The target is an N-terminal domain-containing protein of the ATPase F1/V1/A1 complex alpha/beta subunit family, from Pseudomonadota. Its sequence is: MSQLNPSEISSVLKEKIAGLDLSAERKNEGVIVSVSDGIVRIHGMGEVMYGELIEFENGVFGLALNLEQDSVGAVVLGDYLDLIEGQKATCTGKILEVPVGNEL

The design to be improved is a helical minibinder of 79 residues: GKERAYNILREIGRRARENGGRVSKKDVRELERITKKYGSRASRNILRLLRKAMDDPKKSALLLRALLYVLTQNIAAAQ

Folding the sequences together gives this model.
């Protein structure tokens, strides 16, 4: 594992800040690329967290289950018949809460 | 009734947490019964996925949390 010296850290930080500005909306958004058996594959959402709630265009939520470099697999927590390829999906920043099972 | 179902779900969640995220076969059968009584297409789907992920504690714990969430909503909506 390499360590950066102070001037390299400053340069890398500036690049990351610029990249974050350019991709901020993309980090929170993705596009459905497949729907099968209640699982949705979503391109984008580079900063989505495992177990994070995802909102679909029809207002139904999904749960981020598989995080891959270029895609996210999400399980749909409601009716998925209206979800199709090309639709937008949005990160909520919220973790799934369970009223009867907070301990999980 | 509904209260009994909530209590069963709560106990299943607790046992899974105490068992490293693993869900026992007995508790899967209890989840199946609750899902047959109150479930939706989504809860049936999640239960199917949970059965396939029994060997993976990280995935099974997350799928259990998803199932508990959906079943709690299903039970609340039932009349």
């Amino acid at each position: 594992m390499s360590q950066l010296n102070p001037s390299e850290i400053s340069s890398v930080l500036k690049e990351k800040i610029a990249g974050l500005d350019l991709s901020a909306e993309r980090k929170n958004e993705g596009v459905i690329v497949s729907v099968s058996d209640g699982i949705v594959r979503i391109h984008g959402m580079g900063e989505v967290m495992y177990g994070e709630l995802i909102e679909f265009e029809n207002g139904v939520f999904g749960l981020a289950l598989n995080l891959e470099q270029d895609s996210v697999g999400a399980v749909v927590l409601g009716d998925y018949l209206d979800l199709i390829e090309g639709q937008k999906a949005t990160c909520t920043g919220k973790i799934l809460e369970v009223p009867v099972g907070n301990e999980l | 009734g509904k209260e009994r179902a909530y209590n069963i779900l709560r106990e299943i969640g607790r046992r899974a947490r105490e068992n490293g995220g693993r869900v026992s076969k007995k508790d899967v059968r209890e989840l199946e019964r609750i899902t047959k009584k109150y479930g939706s297409r989504a809860s049936r789907n999640i239960l199917r996925l949970l059965r396939k992920a029994m060997d993976d504690p990280k995935k099974s714990a997350l799928l259990l949390r998803a199932l508990l969430y959906v079943l709690t909503q299903n039970i609340a909506a039932a009349q």

The site on the target combines strand residues, including I39, G51, L63, L65 and V75, with loop residues, including D37, Y50, L77, G78, Y80 and much of the stretch from I95 to L104. The binder faces it with helices 1, 3 and 4. Every structure and binding effect here is a computational prediction, with no experimental measurement behind it. Each variant is compared with the parent sequence, meaning the best design up to that point.

Is the N45L+L62M variant predicted to be a stronger binder than the parent sequence, or a weaker one? A much weaker one, with no reliable bound structure. In the parent, N45 on helix 3 hydrogen bonds to the target's Y80 and D37 backbone, while L62 on helix 4 nestles against target Y50, G51, L63 and L65. Leucine cannot make those hydrogen bonds and methionine is more flexible than the leucine it replaces, so either mutation could be responsible.

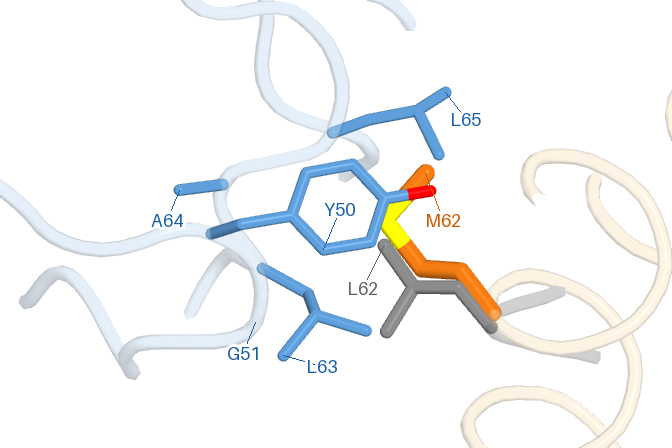
L62M overlaid on the parent's pose near target Y50, G51, L63 and L65, with the old side chain gray, the new one orange and target residues blue. In every panel, a dashed line is a polar contact in that particular model; the text follows the consensus of the predictions, so the two can differ.

Does R65K compromise predicted binding relative to the parent sequence? No, it is an improvement. The arginine on helix 4 lies against target L96, V98 and L104, and the lysine keeps only V98. The contacts do not explain the gain, though a slimmer side chain with the same charge may fit this nonpolar stretch more easily. R65K joins the parent sequence.

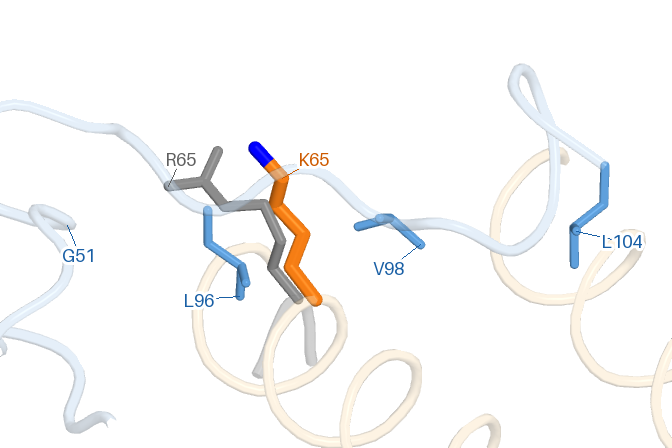
R65K beside target L96, V98 and L104.

Is L62F+K65S good or bad news for predicted binding? Very bad news, and the model cannot place the binder with confidence. Both mutations are on helix 4. Phenylalanine may be too bulky for the leucine's spot against target Y50, G51, L63 and L65, and serine lacks the long carbon chain that lysine rests on target V98. Their effects cannot be separated.

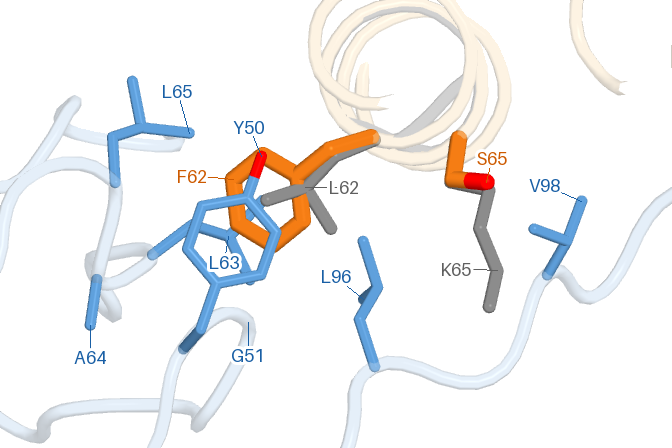
L62F+K65S overlaid on the parent's pose, with target Y50, G51, L63, L65, L96 and V98.

Is predicted binding lower or higher after L63Y? Lower. This helix 4 position touches target L65 as either leucine or tyrosine, and the binder's R17 even gains contacts with target E103 and L104. Nothing there accounts for the decline, but a large ring with a polar tip may be a poorer partner for the target's leucine.

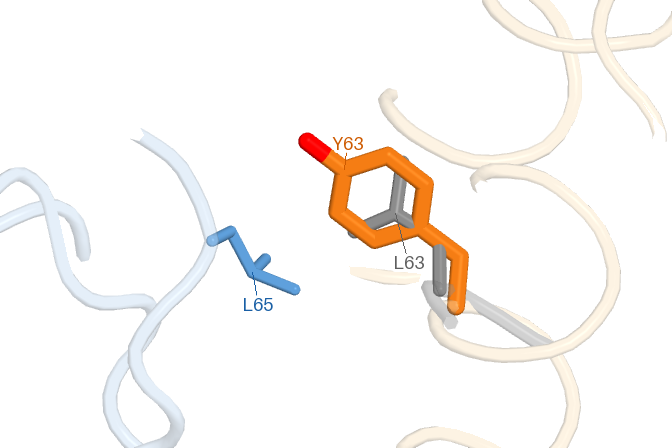
L63Y next to target L65.

What does L63D do to predicted binding? It impairs it severely, leaving no dependable pose. Aspartate puts a short, charged side chain where the binder's leucine meets target L65, and shielding a charge from water is costly. Taken with the tyrosine result, this suggests that the position prefers an aliphatic side chain.

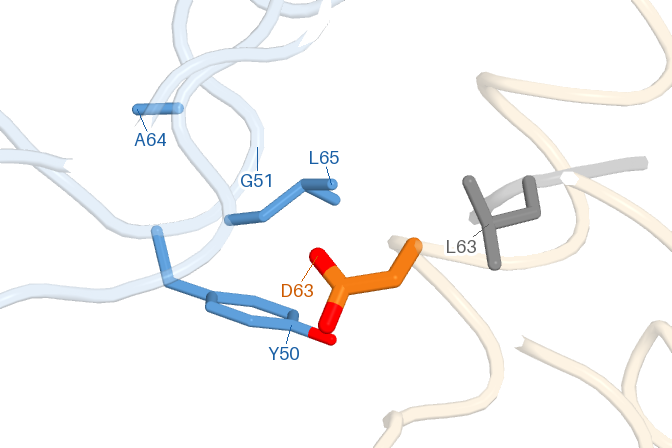
L63D overlaid on the parent's pose near target Y50, G51, A64 and L65.

Which better describes R10K+R17V+I46A+K65A in the model, a stronger binder than the parent sequence or a weaker one? A far weaker one. On helix 1, position 10 loses its hold on target V100 and G101, while position 17 goes from grazing N102 to touching V98 and V100. On helix 3, trimming I46 removes its contact with target V75. The alanine at binder position 65 meets target L96, E97 and V98. The lost contacts may outweigh the new ones, but no single mutation can be blamed.

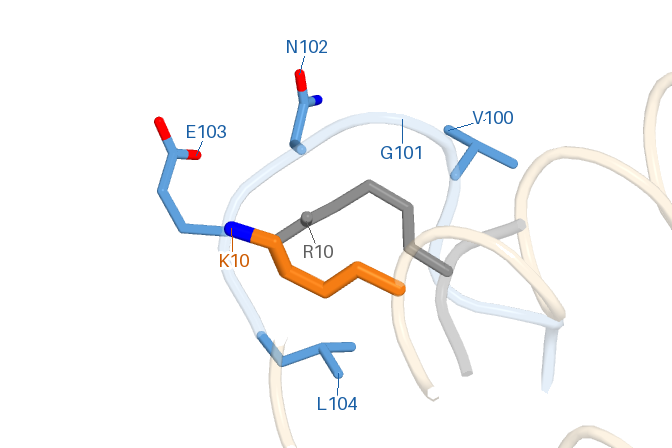
R10K beside the target loop from V100 to L104.

Does L49F+T72E compromise modelled binding? Yes, heavily. On helix 3, L49 rests on target V75, and phenylalanine spreads to D37 and I39 as well. On helix 4, T72 touches target P99 and V100, but glutamate keeps only P99. The ring may crowd its surroundings, or the charge may sit badly by a nonpolar loop. A new salt bridge from binder R17 to target E103 does not rescue the variant.

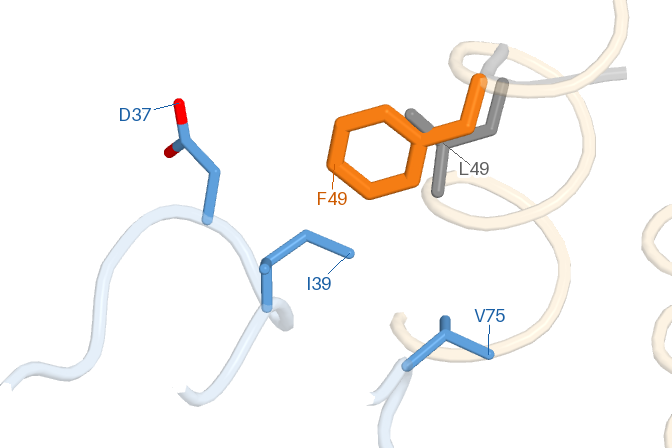
L49F with target D37, I39 and V75.

Is A42L good or bad news for predicted binding? Bad news, by a wide margin. A42 on helix 3 sits against target G78. Leucine also reaches target L77 and Y80, but the binder's neighboring R41 loses its contact with Y80. Glycine lets a helix approach closely, so a larger side chain here probably wedges the surfaces apart.

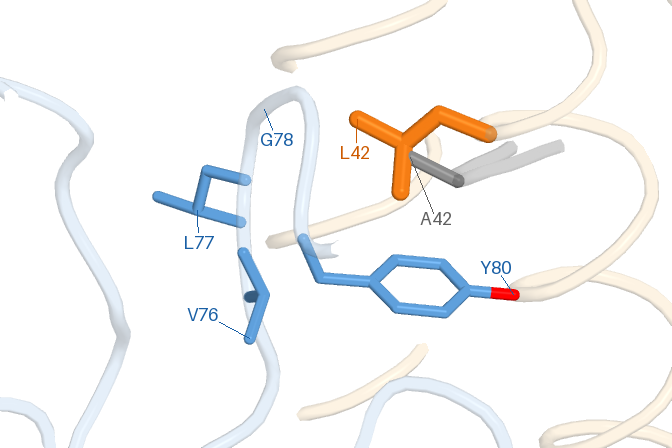
A42L with target L77, G78 and Y80.

Is binding computed to be lower or higher after R10K+K65S? Much lower. Binder position 10 trades target V100 and G101 for N102, and R17 moves onto V100. The serine at binder position 65 keeps target V98, adds L96 and hydrogen bonds to the E97 backbone. As in the earlier variant with R10K, position 10 lets go of V100, which may matter, although the mutation is not tested alone.

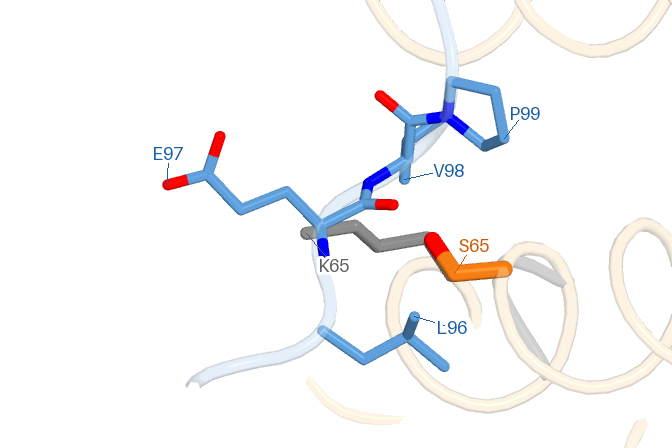
K65S along target L96, E97, V98 and P99.

What does R41M+A66M do to predicted binding? It impairs it greatly, and no convincing complex emerges. In the parent, R41 on helix 3 leans on target Y80, and A66 on helix 4 just brushes target L63, L77 and L96. Methionine might seem to suit those leucines, but there may be no room for it. The change at position 41 could also contribute.

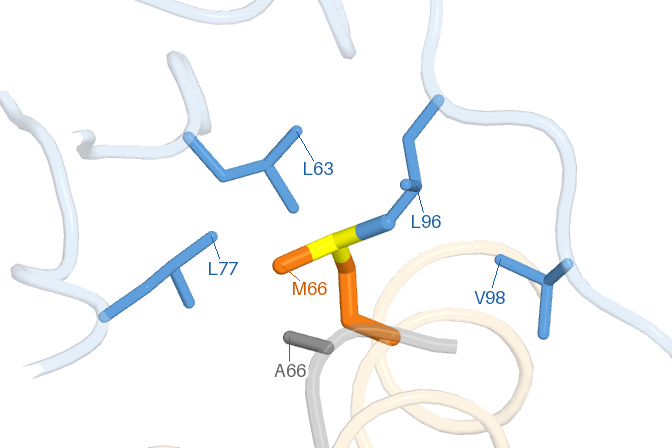
A66M among target L63, L77, L96 and V98.

Is Y6K+K58H+L62F+Y69K expected to bind more strongly than the parent sequence, or more weakly? Far more weakly, and its placement is uncertain. In the parent, Y6 on helix 1 skims target V100. On helix 4, K58 lies on target Y50, L62 sits by Y50, G51, L63 and L65, and Y69 covers L77 and L96. Putting a charge over those last leucines while enlarging position 62 could disrupt the nonpolar center, though the mutations cannot be judged individually.

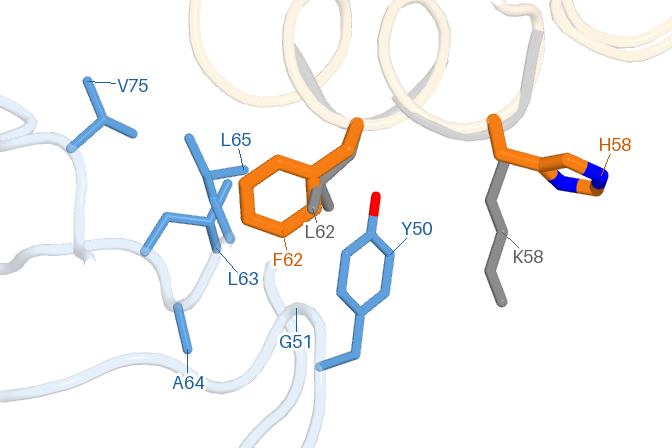
L62F and K58H overlaid on the parent's pose near target Y50, G51, L63 and L65.

Does L49R compromise predicted binding? Yes, it does. Where the binder's leucine rests on target V75, arginine hydrogen bonds to the backbone of G38 and V76, and the binder shifts. Helix 4 gains contacts, A66 with target V75 and Y69 with target L63. On helix 3, however, R41 leaves target Y80, A42 leaves G78 and N45 loses its bond to D37. Satisfying the arginine seems to cost that helix its seating.

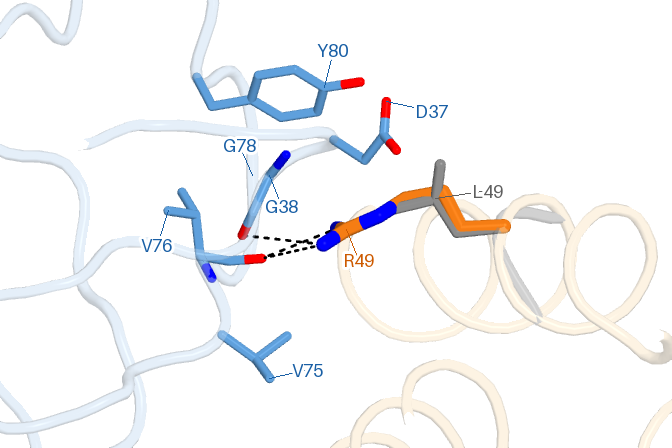
L49R with the old binder laid onto the new pose, near target G38, V75, V76, G78 and Y80.

Is Y6W+R10Y good or bad news for predicted binding? It is neutral news, so the parent sequence stays. On helix 1, tryptophan gives up the faint contact of Y6 with target V100, while tyrosine at position 10 keeps V100 but not G101. Elsewhere, binder K58 gains a backbone hydrogen bond to target Y50, and Y69 reaches V98. Position 10 evidently can do without a positive charge here, perhaps because the ring still covers V100.

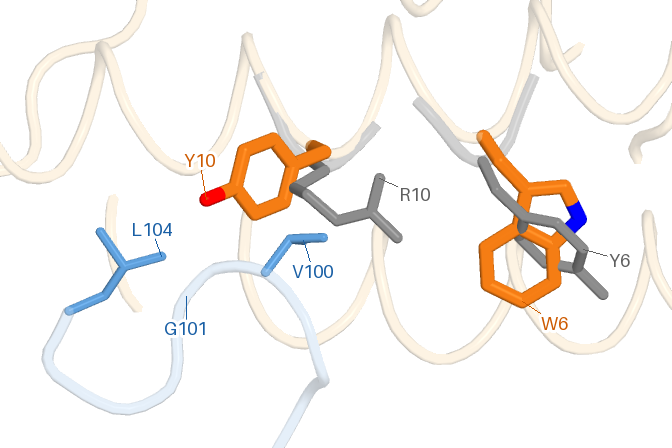
Y6W+R10Y near target V100, G101 and L104.

Is modelled binding lower or higher after L49D? Far lower. The binder's contact with target V75 disappears, and aspartate only grazes I39. A carboxylate is a poor match for these nonpolar residues and may also be repelled by target D37. Both charges have now fared worse than leucine at this position.

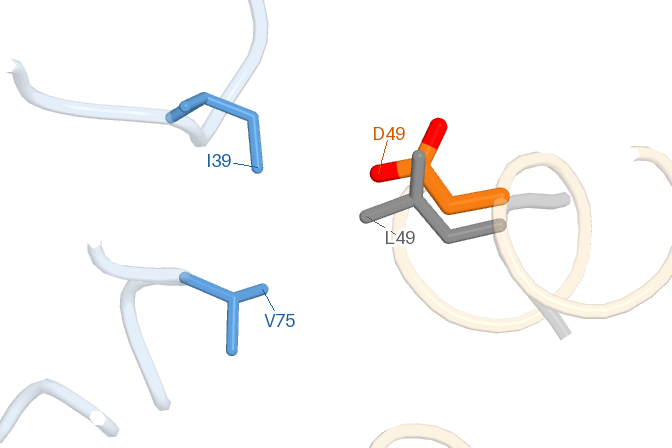
L49D near target I39 and V75.

What does A42P+K65S do to predicted binding? It impairs it sharply. The proline still touches target G78, as alanine does, and the serine meets target L96 as well as V98, so lost contacts are not the explanation. Proline lacks a backbone NH and may distort helix 3, but the serine could share the blame.

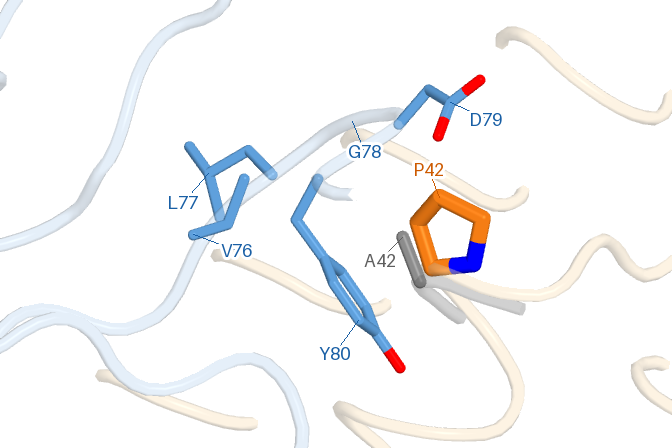
A42P beside target L77, G78, D79 and Y80.

Is K59R+K65S a stronger or a weaker binder than the parent sequence in the model? A weaker one. On helix 4, K59 lightly touches target Y50 and N66, and arginine makes a hydrogen bond to N66. Binder position 65 exchanges target V98 for L96, and binder L68 picks up V100. Every variant carrying K65S has declined, which casts suspicion on the serine, although it always comes with another mutation.

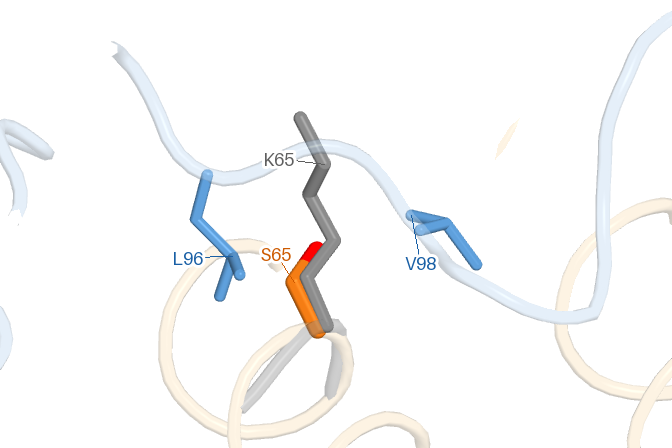
K65S with target L96 and V98.

Does K58R+A66G compromise predicted binding? No, it improves it. Both mutations are on helix 4. Arginine keeps the lysine's contact with target Y50, and the binder's backbone at that position now hydrogen bonds to it. Glycine, like alanine, only skims target L63, L77 and L96. Removing the methyl group may let the helix settle closer, or arginine may lie better against the tyrosine ring. Both mutations pass into the parent sequence.

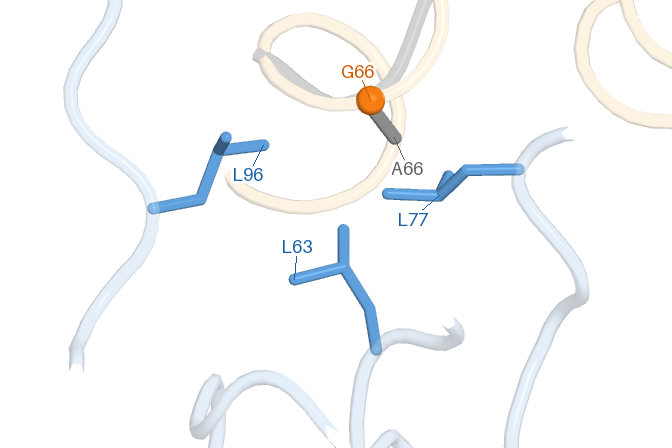
A66G facing target L63, L77 and L96.

Is G1S+R41D+I46V+K59E good or bad news for predicted binding? Good news: it rises. Binder position 1 stays clear of the target. On helix 3, aspartate at 41 keeps target Y80 but drops L81, and valine at 46 grazes V75, V76 and L77 just as isoleucine does. On helix 4, position 59 keeps a light touch on target Y50 and leaves L65 and N66.

Elsewhere, binder R17 forms a salt bridge with target E103 and N45 gains a hydrogen bond to Y80. Meanwhile R10 loses target G101, K65 loses V98, and R58 loses its backbone bond to Y50. The gain may come from this small readjustment and cannot be credited to any one mutation. All four are kept.

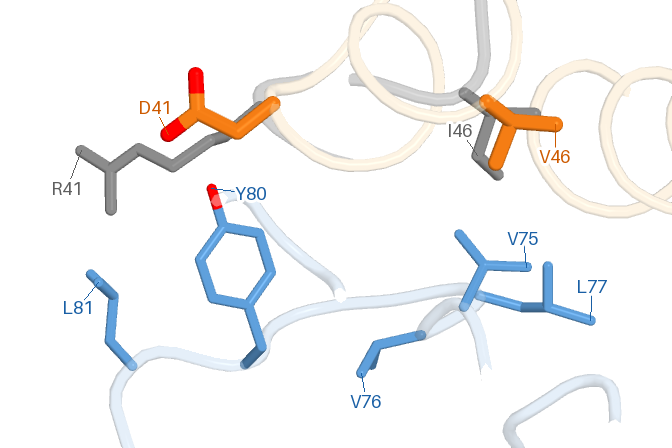
R41D and I46V with target V75, V76, L77, Y80 and L81.

That variant is the best overall, with a confidently modelled interface and much better predicted binding than the starting design. It carries G1S+R41D+I46V+K58R+K59E+R65K+A66G: SKERAYNILREIGRRARENGGRVSKKDVRELERITKKYGSDASRNVLRLLRKAMDDPRESALLLKGLLYVLTQNIAAAQ

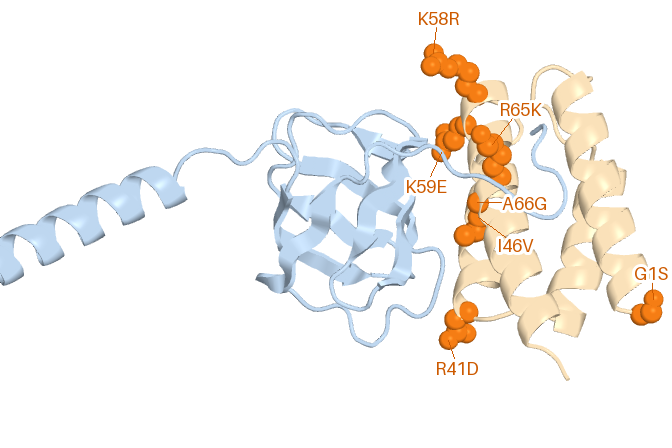
The final complex, with the target pale blue, the binder pale orange and the side chains that differ from the start as orange spheres.

So what does this target want from a binder? The predictions favor a nonpolar center on helix 4, with leucine at 62 against target Y50, G51, L63 and L65, and leucine at 63 against target L65. Binder Y69 and V70 cover target L77, and T72 meets P99 and V100. Lysine does better than arginine at binder position 65 and ends up hydrogen bonded to the target's L104 backbone. Position 66 appears to need a very small residue, though that evidence comes from combined mutations.

On helix 3, the predictions favor alanine at 42 against target G78 and leucine at 49 against I39 and V75, with N45 and R48 hydrogen bonding to the target's D37 backbone and N45 also to Y80. On helix 1, a long or aromatic side chain at position 10 covers target V100, and R17 pairs with E103.

They disfavor charges at binder positions 49 and 63, tyrosine at 63 and added bulk at 42. Less certainly, they also argue against replacing L62, shortening K65 or putting lysine at position 10. Several variants gain contacts and still lose predicted binding, so fit appears to matter more here than touching more of the target.